# Side-chain changes in a minibinder for the mitomycin resistance protein

A helical tryptophan, with a second tryptophan next to it, marks this site on the bacterial mitomycin resistance protein. The binder has 63 residues.

Target sequence: MNPAKVRRDRLEALTDLPNIGPSMAGDLRLLGLRHPRELAGQDAFKLYRRLCELTGCRQDPCVLDTLLSVVDFADGGDAKPWWHYTEQRKARWPSL

Starting binder: SRRLVRMAQAFIAEFKRALRRKGLSMKDLGMTDADLQKIWIDKARDGYTDEETMRRLQKRFRL

Co-folded model of the target and the binder:
């Protein structure tokens, strides 16, 4: 969902999370995550590595930016576009 | 650089055309021209061609 439209009191489906469309919702379900509340306390980089392992291919680094955004939101942070996380991701994982 | 600015503007114009074919705008994505330019610069620095970046963005937004 466009982060500007996200409502914390209306989190029913994975697609209600910021930056999550049908494709990313499928990836979250592959990771065993079925409800937005289950993103709280997750490690975005561990989720990214697990997704690469399960799919057998290297995911675009913007997928990690997306996972950073939804974990931050689920932990109480603001809903922000995934491209706001690129700088911190490059600083934390410069080889990615 | 004037060349870098022109290349970014051409990329942004192409992406906006893809949005218009779907009846969408940059506002529907919550994205400004400056945001898209930053995404483009970051991908170019990572060695992606404009074609690769465009394909990945269009796939991401289902264009």

All structures and outcomes here are computed predictions, not measurements. Each step makes one mutation in the baseline, the best binder so far.

## Aspartate 46 to glutamine

Does this mutation undermine what the baseline does well? Yes, predicted binding falls sharply. Asp46, in the binder's second helix, forms a salt bridge with target Lys90. Glutamine is polar but uncharged, and the variant has no reliable docking position.

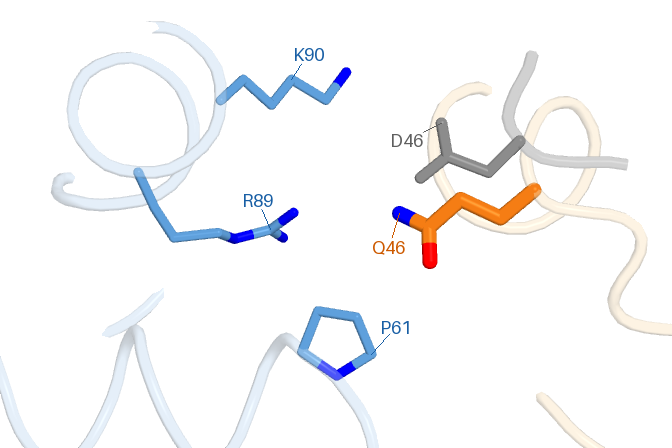
Aspartate 46 to glutamine, with the old side chain gray, the new one orange, and target Pro61, Arg89 and Lys90 blue. Dashes in these pictures mark polar contacts in a single prediction; the description keeps to bonds found in a majority of the models.

## Leucine 57 to methionine

Does methionine weaken or strengthen the association? It is predicted to do neither. In the third helix, binder Leu57 only grazes target Trp82. The longer, more flexible methionine rests against the ring, but brings no clear benefit, so leucine stays.

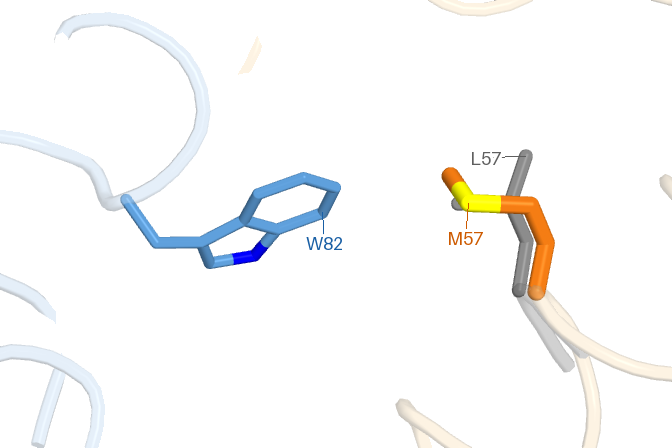
Leucine 57 to methionine beside target Trp82.

## Aspartate 46 to serine

What does serine here do to predicted affinity? It greatly reduces it. Short and neutral, serine cannot reproduce the salt bridge to target Lys90, which may explain why the binder's placement becomes uncertain.

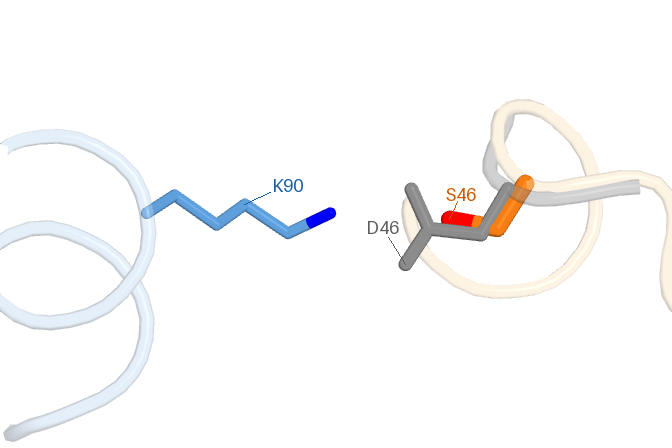
Aspartate 46 to serine, overlaid on the baseline pose near target Lys90.

## Isoleucine 39 to threonine

Is threonine a favourable change? No, it is predicted to be highly unfavourable. From the second helix, binder Ile39 lies against target Trp82 and Trp83. Threonine is smaller and carries a hydroxyl, probably a poor match for these aromatic surfaces, and no convincing complex emerges.

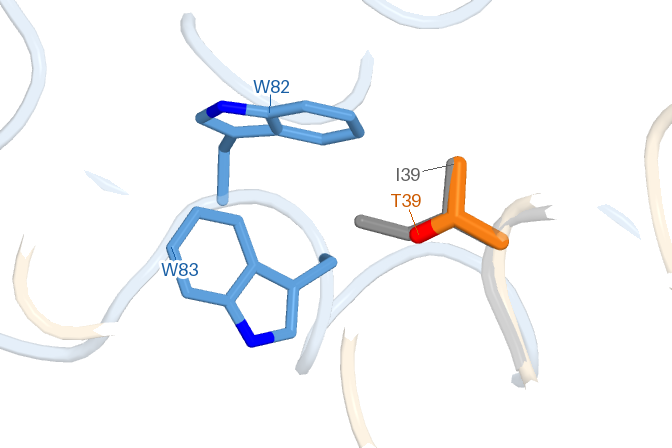
Isoleucine 39 to threonine, overlaid on the baseline pose near target Trp82 and Trp83.

## Aspartate 28 to asparagine

Is this a gain, a loss or neutral for binding? It is a predicted loss. The binder's loop residue Asp28 makes a backbone hydrogen bond to target Asn2, whereas the variant cannot be placed reliably. Asparagine has the same backbone, so that contact does not explain the result.

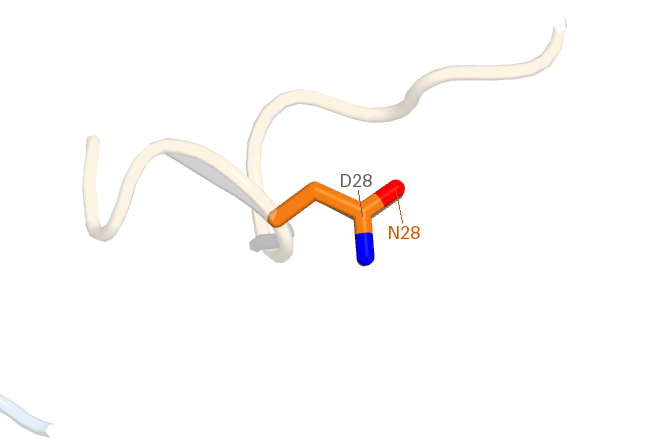
Aspartate 28 to asparagine, with no target residue close enough to draw.

## Lysine 38 to glutamate

For binding, is glutamate an upgrade or a downgrade? It is a computed downgrade. Binder Lys38, in the second helix, brushes target Glu87. Reversing the charge leaves the docking uncertain, perhaps because the two carboxylates repel.

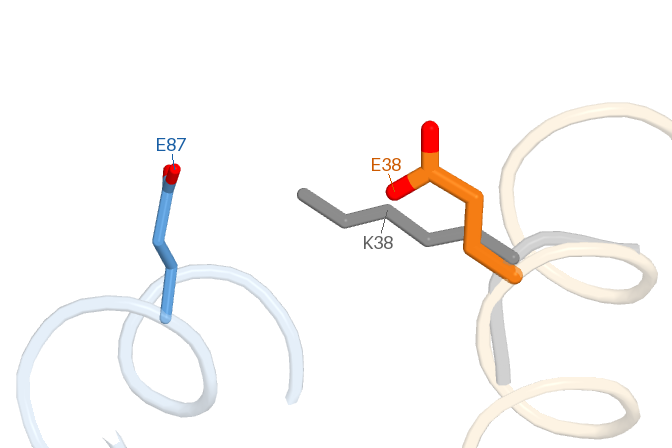
Lysine 38 to glutamate beside target Glu87.

## Arginine 60 to leucine

Does leucine undermine the baseline? No, it builds on it, improving predicted binding. In the third helix, binder Arg60 hydrogen-bonds to the target's Asn19 backbone and Thr66, and leans on Thr66 and Trp82. Leucine gives up those bonds and nestles against target Met24 and Trp82, suggesting that this patch prefers a nonpolar partner.

Elsewhere, binder Lys27 gains a backbone hydrogen bond to target Asn2, and binder Phe61 settles against target Trp82. Leu60 joins the baseline.

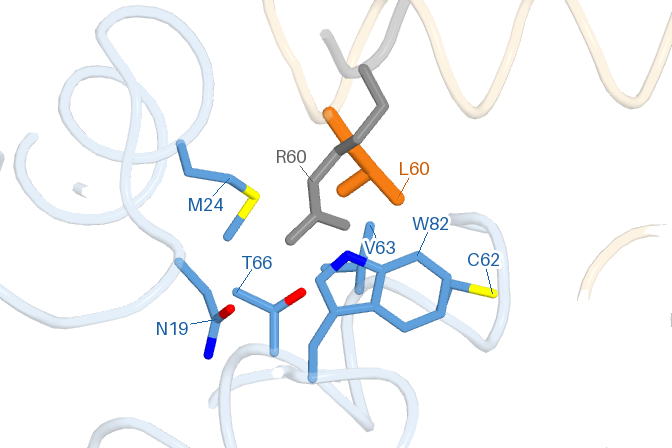
Arginine 60 to leucine among target Asn19, Met24, Cys62, Val63, Thr66 and Trp82.

## Tyrosine 48 to lysine

Does lysine weaken or strengthen the association? It weakens the modelled association. The binder's loop residue Tyr48 lightly touches target Arg58, Asp60 and Pro61. Lysine puts a positive charge close to that arginine, making repulsion a likely cause.

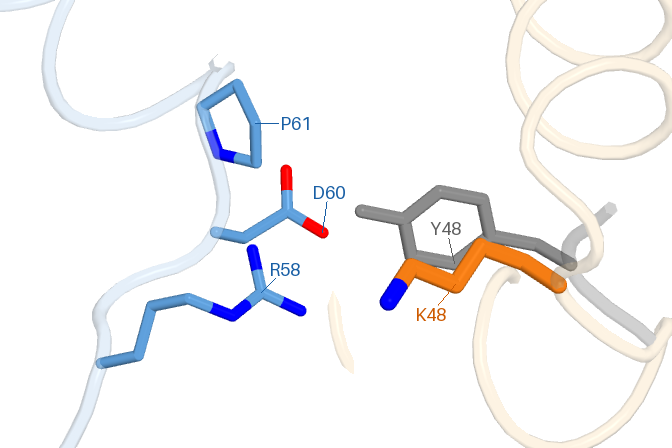
Tyrosine 48 to lysine near target Arg58, Asp60 and Pro61.

## Aspartate 46 to asparagine

What does asparagine here do to expected affinity? It reduces it steeply. The salt bridge to target Lys90 disappears, and no stable contact replaces it. Asparagine nearly matches aspartate in shape, so together with glutamine and serine it points to the negative charge as the feature that matters.

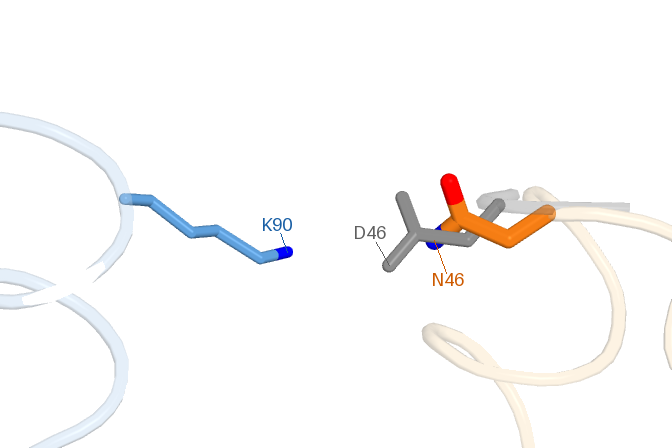
Aspartate 46 to asparagine near target Lys90.

## Aspartate 35 to methionine

Is methionine favourable here? No, predicted binding is far poorer. Binder Asp35, in the second helix, sits against target Trp83. Although methionine often suits aromatic neighbours, this variant finds no dependable pose, and the contacts leave the cause open.

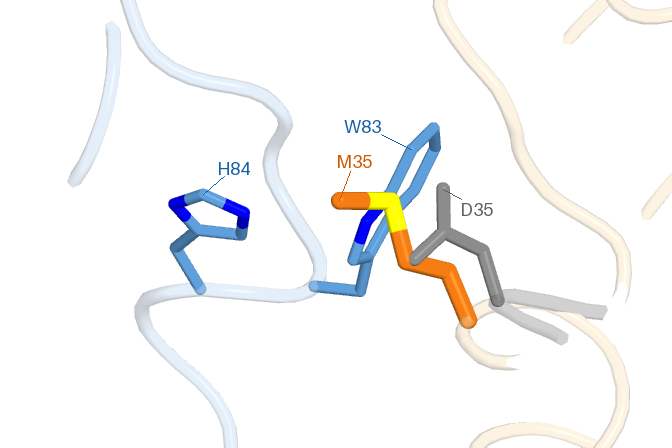
Aspartate 35 to methionine beside target Trp83 and His84.

## Phenylalanine 61 to glutamine

Is glutamine a gain, a loss or neutral? It is a predicted gain. The binder's loop residue Phe61 contacts target Trp82 and Trp83, while glutamine only skims Trp82. Binder Leu60 now also reaches target Cys62, so removing the bulky ring may let its neighbour seat better. Gln61 is carried forward.

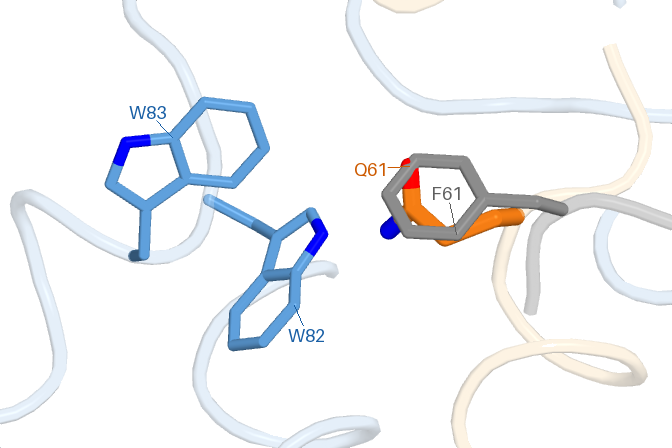
Phenylalanine 61 to glutamine beside target Trp82 and Trp83.

## Aspartate 35 to valine

Is valine an upgrade or a downgrade? It is a downgrade in modelled binding. Like aspartate, it rests on target Trp83. Binder Asp28 also gains a backbone hydrogen bond to target Asn2, while binder Lys59 gains a salt bridge to target Asp27 and a hydrogen bond to target Gln59.

These additions do not explain the decline. Since methionine also fares badly, position 35 may prefer a polar or charged side chain.

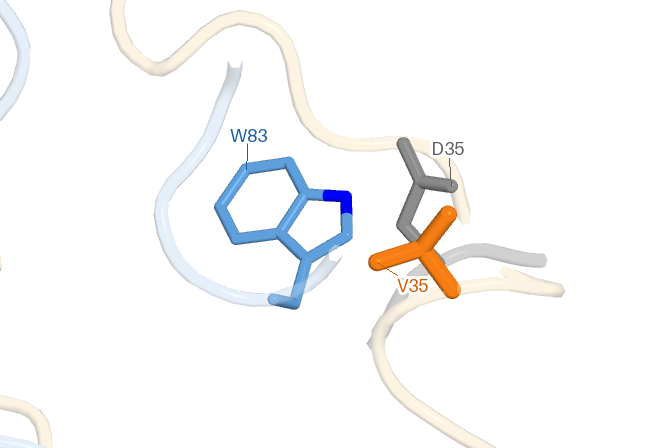
Aspartate 35 to valine beside target Trp83.

## Isoleucine 39 to valine

Does valine here undermine the baseline? No, predicted binding keeps pace. Though one carbon smaller, valine still meets target Trp82 and Trp83. It resembles threonine in size, so threonine's loss on an earlier baseline probably reflects polarity. Isoleucine stays.

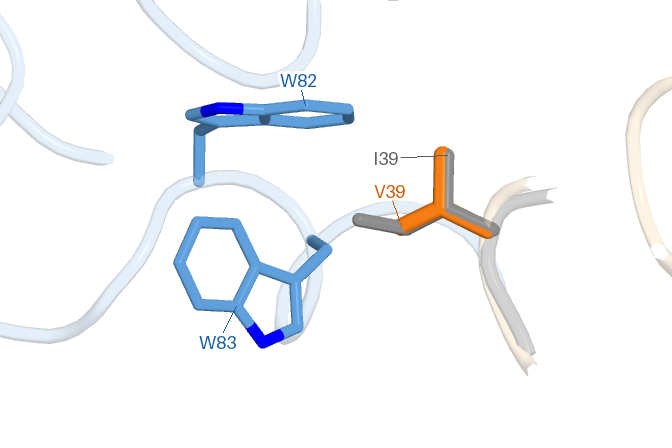
Isoleucine 39 to valine beside target Trp82 and Trp83.

## Leucine 63 to asparagine

Does this mutation weaken or strengthen the association? It is predicted to weaken it severely. The binder's terminal Leu63 makes only glancing contact with target Met1, Asn19, Ile20 and Gly21, yet with asparagine there is no trustworthy pose. Nonpolar character may matter, but such light contacts do not account for so large an effect.

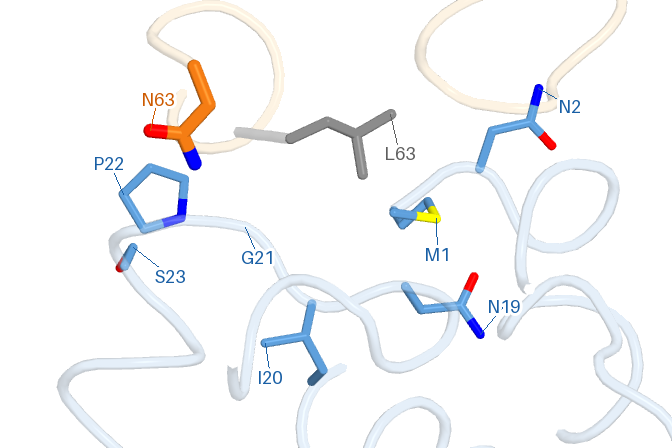
Leucine 63 to asparagine, overlaid on the baseline pose near target residues including Met1, Asn19, Ile20 and Gly21.

## Lysine 43 to arginine

What does arginine do to predicted affinity? It raises it. From the second helix, either side chain forms a salt bridge with target Asp60, but arginine's broad guanidinium group may pair better with the carboxylate. Binder Asp28 gains a backbone hydrogen bond to target Asn2, while binder Leu60 loses its contact with target Cys62. Arg43 enters the baseline.

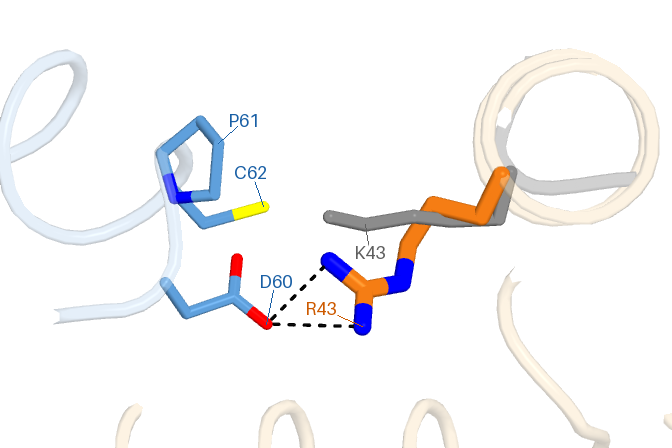
Lysine 43 to arginine near target Asp60, Pro61 and Cys62.

## Arginine 56 to valine

Is valine favourable here? Yes, it is predicted to be strongly favourable. In the third helix, binder Arg56 both lies against target Asp60 and forms a salt bridge with it, while valine keeps only the packing. Binder Tyr48 now rests on target Pro61, and binder Lys59 gains a hydrogen bond to target Ser23 and a salt bridge to target Asp27.

With binder Arg43 already pairing with target Asp60, a second long, positive side chain may be dispensable, and a compact one may allow a closer fit. Val56 is kept.

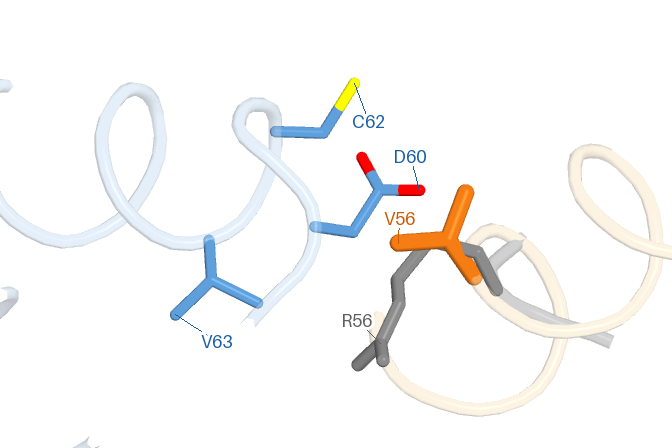
Arginine 56 to valine near target Asp60, Cys62 and Val63.

## What this target wants from a binder

The best design combines arginine 60 to leucine, phenylalanine 61 to glutamine, lysine 43 to arginine and arginine 56 to valine. It ranks far above the start in predicted binding, and its interface is modelled with confidence.

Final binder: SRRLVRMAQAFIAEFKRALRRKGLSMKDLGMTDADLQKIWIDRARDGYTDEETMRVLQKLQRL

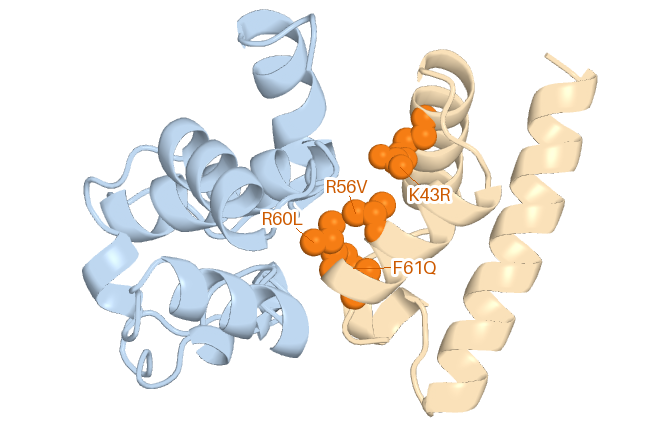
The final complex, with the target pale blue, the binder pale orange and the mutated side chains as orange spheres.

The predictions favour a nonpolar centre flanked by charge pairs. Binder position 39 suits isoleucine or valine against target Trp82 and Trp83, and binder position 60 suits leucine against target Met24, Cys62 and Trp82. Around them, binder Asp46 pairs with target Lys90, binder Arg43 with target Asp60, and binder Lys59 with target Asp27. The binder also does best with compact valine at 56 and glutamine at 61, while retaining Asp28, Asp35 and Leu63.

The predictions disfavour neutralising binder position 46, making 39 or 63 polar, making 35 nonpolar, or placing like charges beside target Arg58 or Glu87. Added contacts alone do not guarantee better predicted binding.